# Redesigning a nanobody against a DUF1697 protein

The target is a DUF1697 domain-containing protein from Lactobacillaceae, possibly just one domain of it. The site spans helices, strands and loops, mixing aromatic side chains with glutamines and arginines.

Target sequence: MDYLLILRGINGGSYHPVKMATLRALLTAAGFVHVTSYANSGNLCFTSNQSQPACEQRIAAVLSNNFAFPINFGVFAKSAFLAELQQAPTWWDGQGNRQHMCLFKLQDYGEHDTWLHDHLAPIDQVAMTPHLIFWTVAATGNFQHSWYGQVWGTAFYRQTSTRSYRTTHKLWQLLQERTT

Starting nanobody, 126 residues: QVQLVESGGGLVQAGGSLRLSCAVSGRIFSDYIIGWFRQAPGKEREFVAGILWGSGNSYVADSAKGRFTISRDNAKNSVYLQMDSLKPEDTALYYCAAGRFKFTDDPFGPGNMDYWGQGTQVTVSS

Backbone model:
Amino acid sequence: MDYLLILRGINGGSYHPVKMATLRALLTAAGFVHVTSYANSGNLCFTSNQSQPACEQRIAAVLSNNFAFPINFGVFAKSAFLAELQQAPTWWDGQGNRQHMCLFKLQDYGEHDTWLHDHLAPIDQVAMTPHLIFWTVAATGNFQHSWYGQVWGTAFYRQTSTRSYRTTHKLWQLLQERTT
Amino acid sequence: QVQLVESGGGLVQAGGSLRLSCAVSGRIFSDYIIGWFRQAPGKEREFVAGILWGSGNSYVADSAKGRFTISRDNAKNSVYLQMDSLKPEDTALYYCAAGRFKFTDDPFGPGNMDYWGQGTQVTVSS
């Protein structure tokens, strides 16, 4: 079974450095197969015969044992990610003078969905799947008028990891090209 | 090119107040964030409060909400951190930093900051 691994908040200059070659080697040593990565923001693909919760638990141990700082993350089955991305709303299309984001619900994601919907500004558009949040902000105004610009520092924000429209689709393509 | 110079640090009793100043020189665009960070010995540098330069919208970390206020003065090209009800755990080296806002995991994270000041020490005695 193929999986997507998303790490949160790594490689901000010298802050929380994680070399992708090192992480790939650590995951391979932990028994994961065909470990690949894309960019340095913490996007990895791997193969395992274990369940998603078992992969998640093993990855938590690898990260805590090998890095001096906490790293939040999410593990997503290929089938779930591919199917959920196909549910993206038509307004989430990478077009126009708008900001299009995909937030990945991480391993510790709490019950935030209702809270998020209750706080949206008129320029926010949001759609949710079990593991993903599609979020578009109209750029005709400044982002400070959106709820996305105000969620920084919340538990919701720390329990999600943001990727651009382009990166999200690249990860979809890379997972689709995998053969088990 | 942006330069940041902090001032206003010092020793204060618990429950007291301090006002930190960050003098900004160079060109600041409207999508820049100017923020305050702090680092206690043996700990990671953490966000305290930030302001979006163009709008003046501010963000305050949970540990500082209700106690700290960030503001700007465009005429003086300065950003201020008013710190009230200070606690011993607020003891740290405080940095002013600037960077462009990004729709990322840590828009106010230290990794998104392009420019840093030298820091000003705040010490809160019990």

Numbering runs sequentially along each chain, without an antibody scheme. Every structure and effect on binding described here comes from computation, not experiment. Each candidate makes replacements in the baseline, the best nanobody so far, and is compared with it.

## S55N and F103T

Q: Binder S55, in CDR2, rests against target Q144, while F103, in CDR3, contacts target Q99, M101, F143 and Y148. Do S55N and F103T improve or worsen predicted binding?

A: They worsen it. N55 adds a hydrogen bond to the backbone of target Q144, but T103 keeps only target M101 and F143. Threonine probably covers too little of this largely hydrophobic patch.

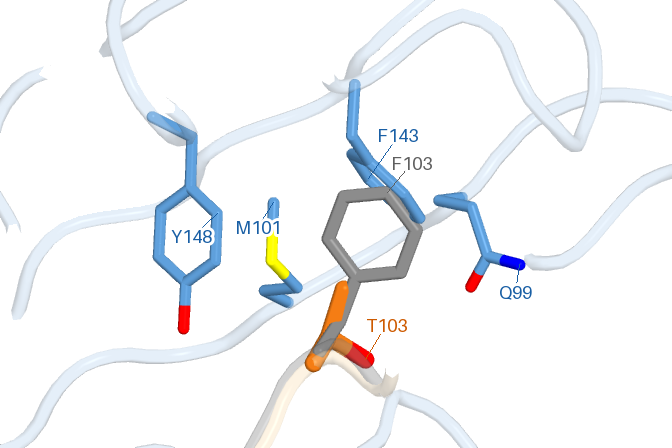
F103T beside target Q99, M101, F143 and Y148, with the old side chain gray, the new one orange and target residues blue. The close-ups each come from a single predicted structure, whose polar contacts are dashed; some don't hold up in repeat predictions, and the text doesn't count them.

## F101M and F103S

Q: In CDR3, binder F101 and F103 both contact target F143. Are F101M and F103S harmful or helpful to the modelled complex?

A: Harmful. The methionine reaches target F143 and Q144, but the serine retains only target M101 and Y148. Losing two rings plausibly weakens the packing.

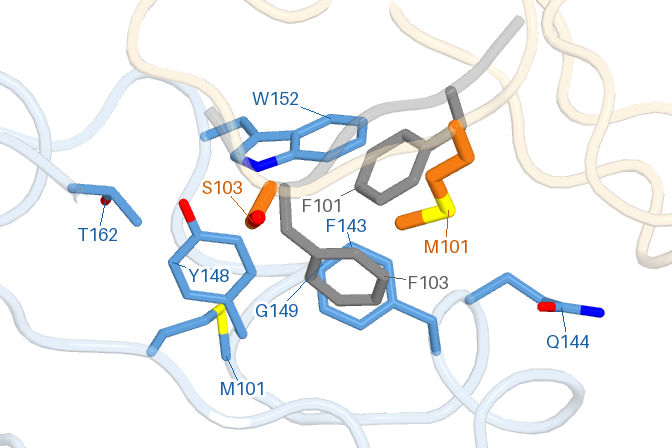
F103S and F101M near target M101, F143, Q144 and Y148.

## D31N, D106E, G109A and P110V

Q: Binder D31 (CDR1) and G109 (CDR3) have no steady contacts. In CDR3, the D106 backbone hydrogen-bonds to target Y157, and P110 leans on target Y15. Are D31N, D106E, G109A and P110V positive, negative or null for predicted affinity?

A: Positive, most likely, and all four enter the baseline. E106 forms a salt bridge with target R8 and packs against target G9 and Y15. A109 meets target G12, while N31 and V110 only graze the surface. Glutamate's longer reach may help, though its contribution is not isolated.

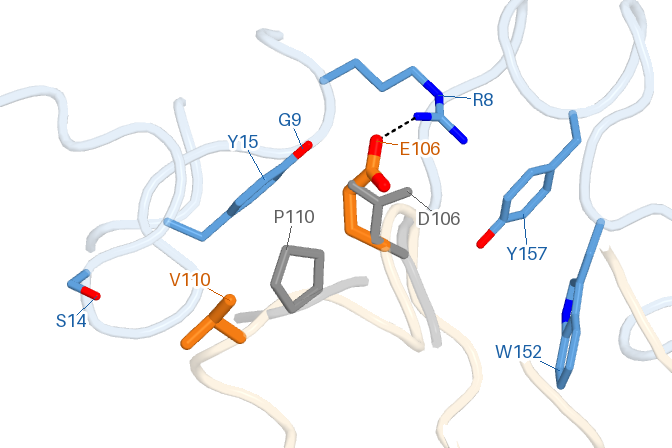
D106E and P110V near target R8, G9, S14 and Y15.

## L52F, N57S, F101V and T104G

Q: In CDR2, binder L52 contacts target Q144 and W152, and N57 brushes target G149 and Q150. In CDR3, F101 now touches target F143, Y148, G149 and W152, and the T104 backbone bonds to target Y148 and Y157. Do L52F, N57S, F101V and T104G improve or worsen predicted binding?

A: They worsen it. F52 adds target G149, S57 hydrogen-bonds to target Q150, and G104 preserves the backbone bonds. V101 keeps only target F143 and W152. Glycine may loosen the loop, but no single cause stands out.

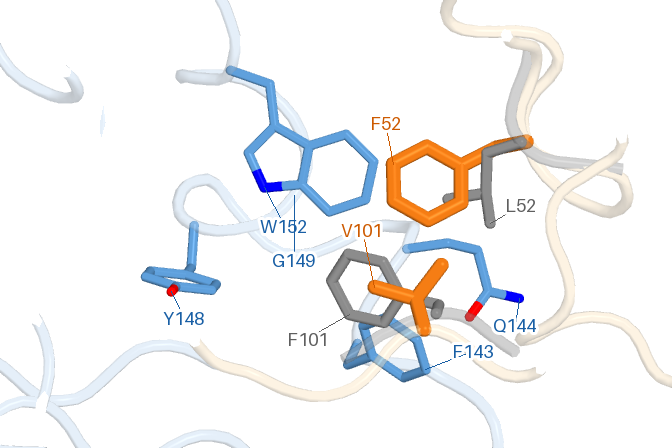
F101V and L52F near target F143, Q144, G149 and W152.

## F101L and T104S

Q: Binder F101 lies between target F143 and W152, and T104 binds through its backbone. Are F101L and T104S harmful or helpful in the model?

A: Harmful. S104 keeps the backbone bonds, but L101 touches only target F143. Lost contact with target W152 may matter, as may threonine's branch, which restrains the backbone.

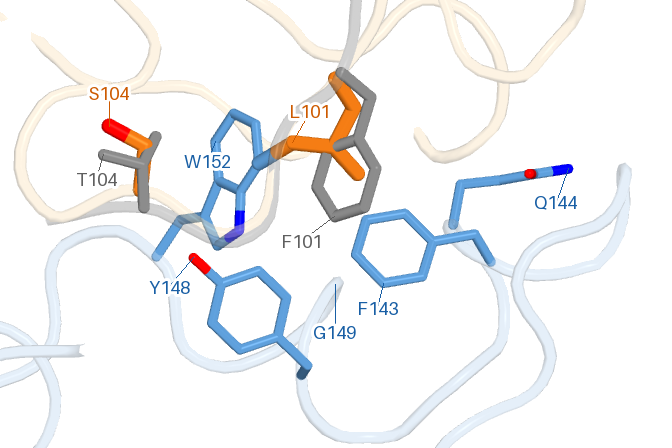
F101L and T104S near target F143, Y148 and W152.

## K102L and P107L

Q: In CDR3, binder K102 has no steady partner, and P107 sits against target W152. How do K102L and P107L rate for predicted affinity?

A: Strongly negative, most likely. No reliable pose emerges. Proline may hold the loop in shape, though either replacement could be responsible.

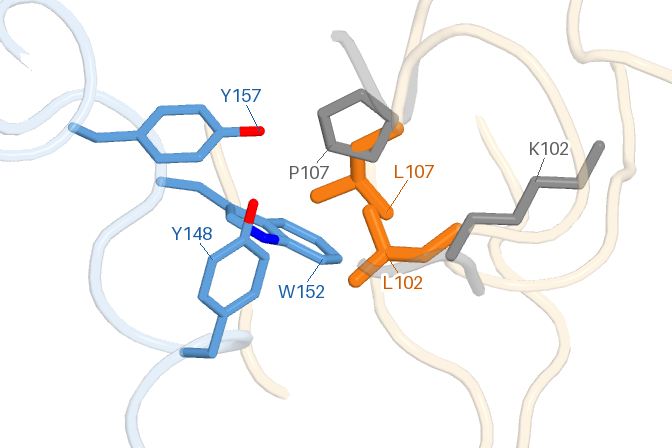
P107L and K102L, laid onto the baseline's pose, near target Y148, W152 and Y157.

## F103L, E106R, F108L and V110I

Q: Binder F103 fills its patch, now including target V137, and E106 pairs with target R8. F108 contacts target W152, and V110 skims target G12 and S14. Do the CDR3 replacements F103L, E106R, F108L and V110I improve or worsen predicted binding?

A: They worsen it greatly. L108 and I110 keep their predecessors' contacts, but L103 holds only target M101 and Y148. R106 gives up the salt bridge for hydrogen bonds to target I10, N11 and N40. Reversed charge and thinner packing probably both cost.

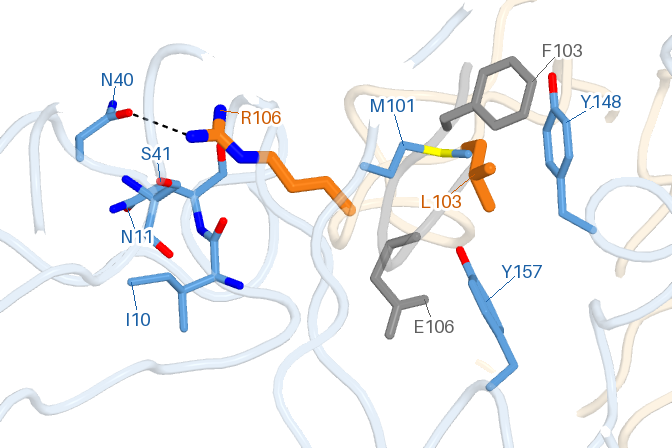
F103L and E106R near target I10, N11, N40, M101 and Y148.

## N57V and F103L

Q: Binder N57 lightly touches target G149 and Q150, while F103 spans the patch around target M101. Are N57V and F103L harmful or helpful to the modelled complex?

A: Very harmful. V57 remains peripheral, and L103 misses target Q99 and V137. Hydrophobicity alone seems insufficient here without the ring's breadth.

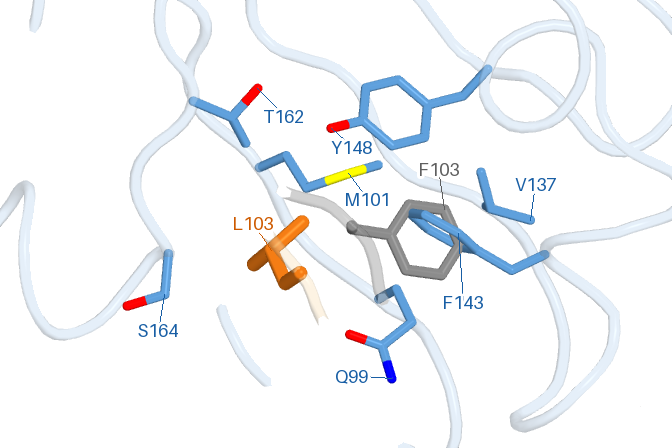
F103L near target Q99, M101, V137, F143 and Y148.

## S55R and F103V

Q: Binder S55 now just grazes target Q144, and F103 reaches as far as target V137. Are S55R and F103V positive, negative or null for predicted affinity?

A: Negative, most likely. R55 packs against target Q144 and Q150 and hydrogen-bonds to target H145, but V103 loses target V137. Gains at the rim apparently cannot offset a smaller central side chain.

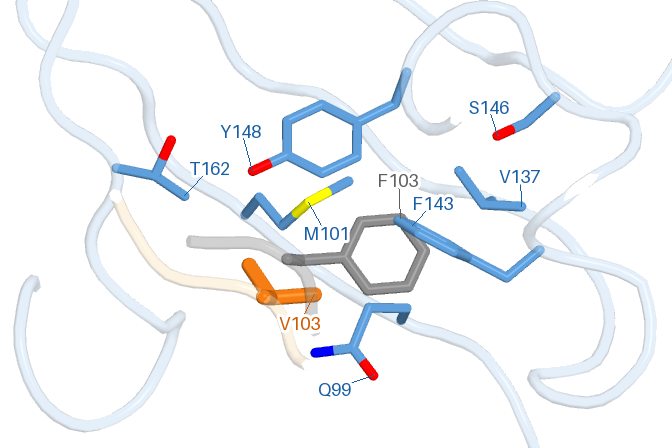
F103V near target Q99, M101, V137, F143 and Y148.

## S55Y and E106R

Q: Binder S55 sits at the edge near target Q144, and E106 forms the salt bridge with target R8. Do S55Y and E106R improve or worsen predicted binding?

A: They worsen it greatly, and the nanobody docks differently. Y55 lands on target G94, Y165 and R166, while R106 finds no steady partner. Repulsion from target R8 could disfavor the earlier pose, as could tyrosine's bulk.

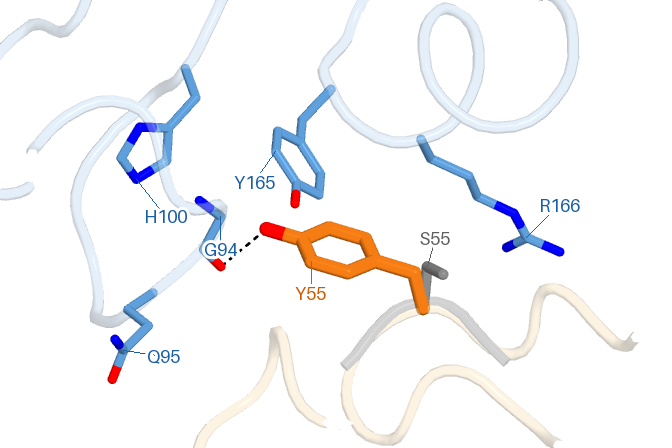
S55Y near target G94, Y165 and R166, with the old binder laid onto the new pose.

## K102M and F103T

Q: Binder K102 makes no lasting contact, whereas F103 nestles against target M101, F143 and Y148. Are K102M and F103T harmful or helpful in the model?

A: Very harmful, leaving no trustworthy pose. An earlier candidate with F103T still docked, so the lysine may have a role that its contacts do not reveal.

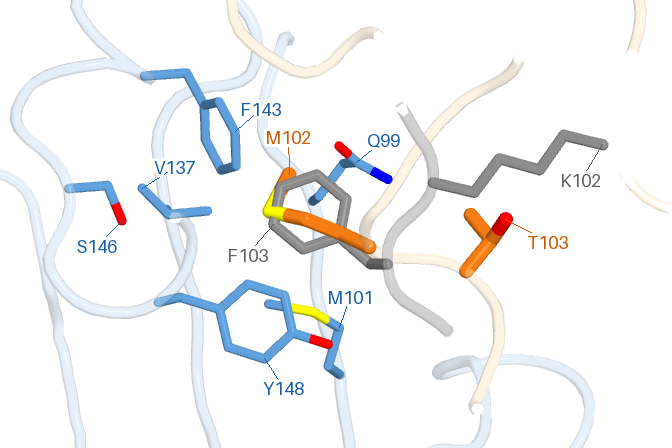
F103T and K102M near target M101, V137, F143 and Y148.

## S30T, L52S, Y59N and D105E

Q: Binder S30 (CDR1) hydrogen-bonds to target Q144, and L52 and Y59 (CDR2) contact target W152. D105 (CDR3) forms a salt bridge with target R163 and hydrogen bonds with target R8, G9, Y157, S161 and T162. How do S30T, L52S, Y59N and D105E rate for predicted affinity?

A: Strongly negative, most likely, with no dependable pose. Glutamate keeps the charge but may be too long for this network. Stripping packing from target W152 could also contribute.

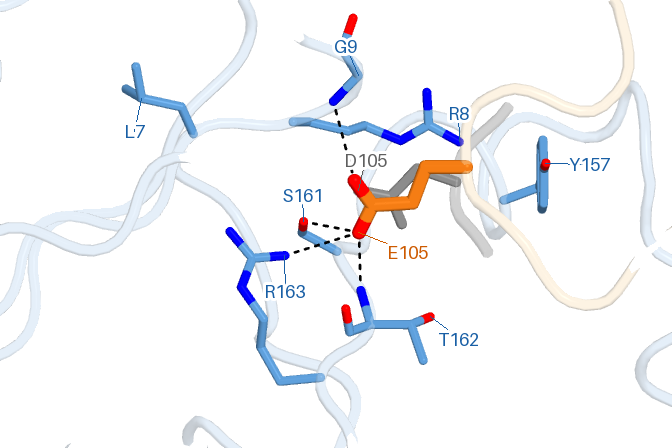
D105E near target R8, G9, S161, T162 and R163.

## N57Q

Q: Binder N57 skims target G149 and Q150. Does N57Q improve or worsen predicted binding?

A: Neither; it looks neutral, and the baseline stays. Q57 brushes the same residues, suggesting that this rim position has room for a longer amide but little use for it.

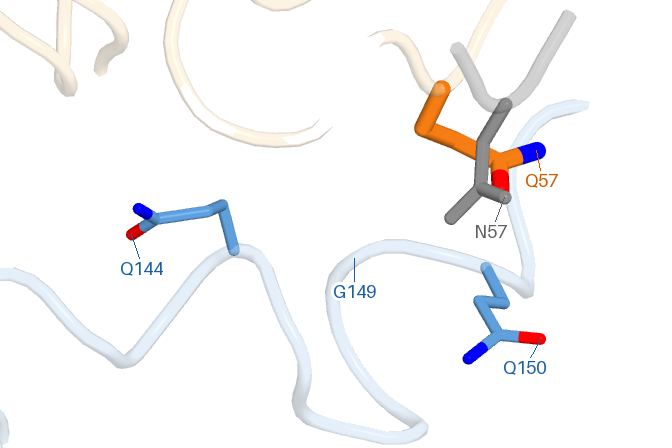
N57Q near target Q144, G149 and Q150.

## S30L, N31A, D105V and A109I

Q: Binder S30 and N31 lie by target Q144, D105 pairs with target R163, and A109 rests on target G12. Are S30L, N31A, D105V and A109I harmful or helpful to the modelled complex?

A: Very harmful; the nanobody cannot be placed reliably. Valine offers neither aspartate's charge nor its side-chain hydrogen bonds, and isoleucine may crowd the target's loop.

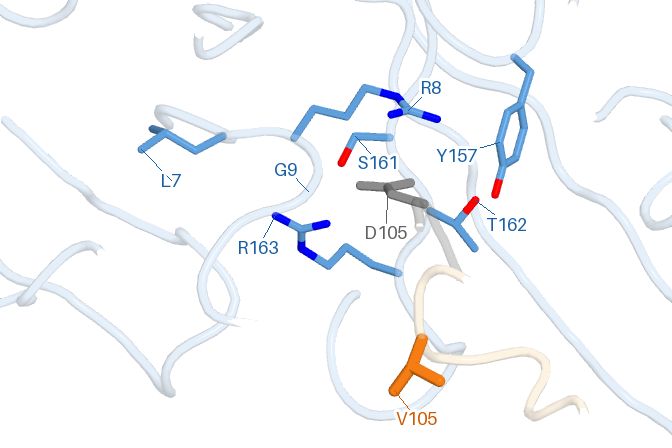
D105V, laid onto the baseline's pose, near target R8, S161, T162 and R163.

## N57Q, F103W, D105E and A109P

Q: Binder N57 grazes target Q150, F103 covers target M101, D105 engages target R163, and A109 touches target G12. Are N57Q, F103W, D105E and A109P positive, negative or null for predicted affinity?

A: Strongly negative, most likely, again without a credible pose. N57Q alone is neutral, so suspicion falls on the oversized ring, the longer acid or proline's backbone constraint.

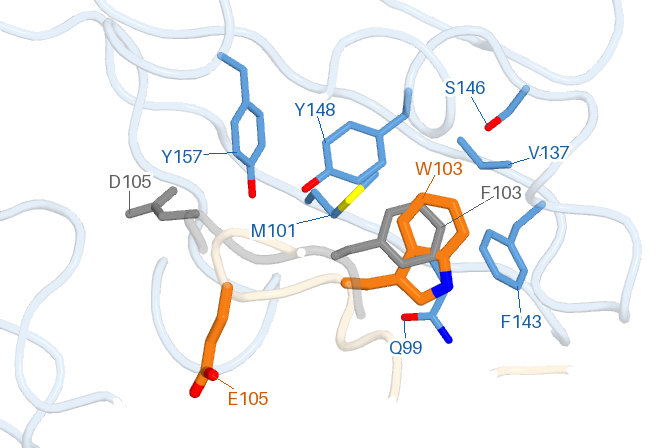
F103W and D105E near target M101, F143, Y148 and Y157.

## R100G and F101V

Q: In CDR3, binder R100 has no steady contact, while F101 touches target F143, Y148, G149 and W152. Do R100G and F101V improve or worsen predicted binding?

A: They improve it, and both join the baseline. G100 stays out of contact, and V101 keeps target F143 and W152. Binder N31 and Y59 gain hydrogen bonds to the backbones of target A139 and G149, respectively. F101V also appears in an earlier losing candidate, so context matters; glycine may let the loop settle differently.

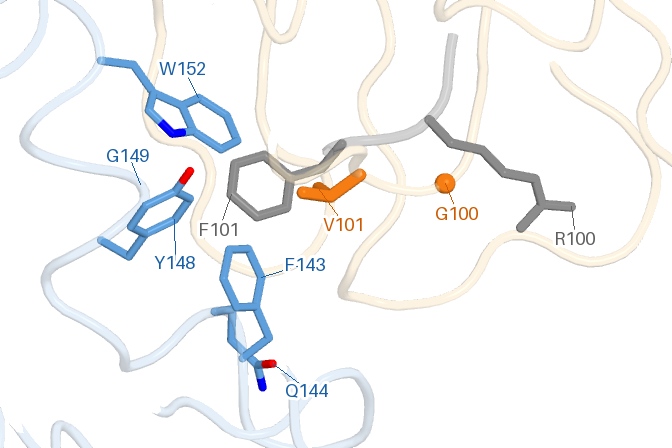
F101V and R100G near target F143, Y148, G149 and W152.

## G99A

Q: Binder G99, at the start of CDR3, makes no steady contact. Is G99A harmful or helpful in the model?

A: Helpful, and it is carried forward. A99 has no steady partner either, so contacts do not explain the gain. Alanine may steady the loop's base.

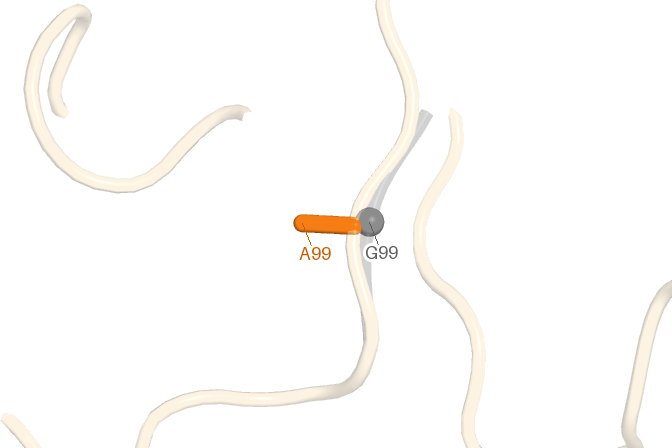
G99A, with no target residue close enough to be drawn.

## P107L

Q: Binder P107 packs against target W152. How does P107L alone rate for predicted affinity?

A: Strongly negative, most likely, with no reliable pose. This replacement is therefore enough to account for the collapse seen alongside K102L. Proline's compact, rigid ring probably shapes the loop while fitting against the tryptophan.

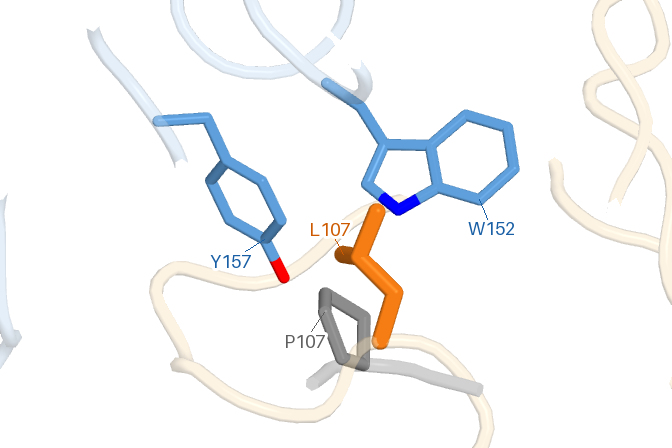
P107L near target W152 and Y157.

## What this target wants from a binder

The best design carries D31N, G99A, R100G, F101V, D106E, G109A and P110V. Its modelled interface is confident, and its predicted binding is far better than the starting nanobody's.

Final sequence: QVQLVESGGGLVQAGGSLRLSCAVSGRIFSNYIIGWFRQAPGKEREFVAGILWGSGNSYVADSAKGRFTISRDNAKNSVYLQMDSLKPEDTALYYCAAAGVKFTDEPFAVGNMDYWGQGTQVTVSS

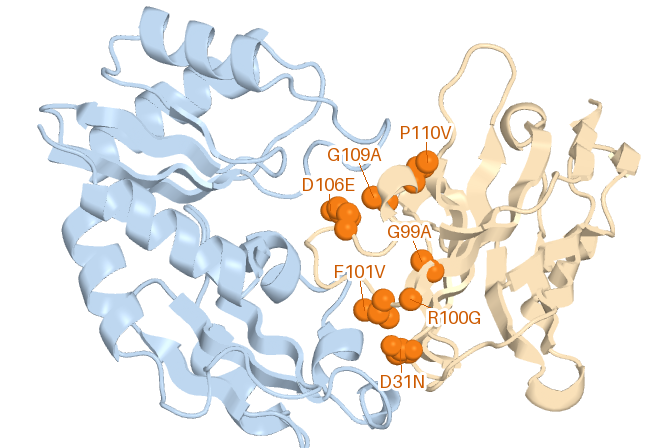
The final complex, with the target pale blue, the binder pale orange and side chains that differ from the start as orange spheres.

The predictions favor an interface carried by CDR3. Binder position 103 suits phenylalanine, spread over target Q99, M101, V137, F143 and Y148. Position 105 suits aspartate, bonded to target S161 and R163 and nearby backbone, and 106 suits glutamate facing target R8. These preferences are inferred from combined replacements, whereas proline at 107 and alanine at 99 have support from single ones.

Around target W152, the favored design gathers hydrophobic and aromatic side chains: binder I33, Y59, V101, P107 and F108. It has glycine at 100, a small alanine at 109 against target G12, and polar S30 and N31 hydrogen-bonding at the edge.

The predictions argue against leucine at binder 107, arginine at 106 and replacing F103 or D105, and they suggest caution with K102. Extra contacts at rim positions 55 and 57 do not appear to repay losses in CDR3.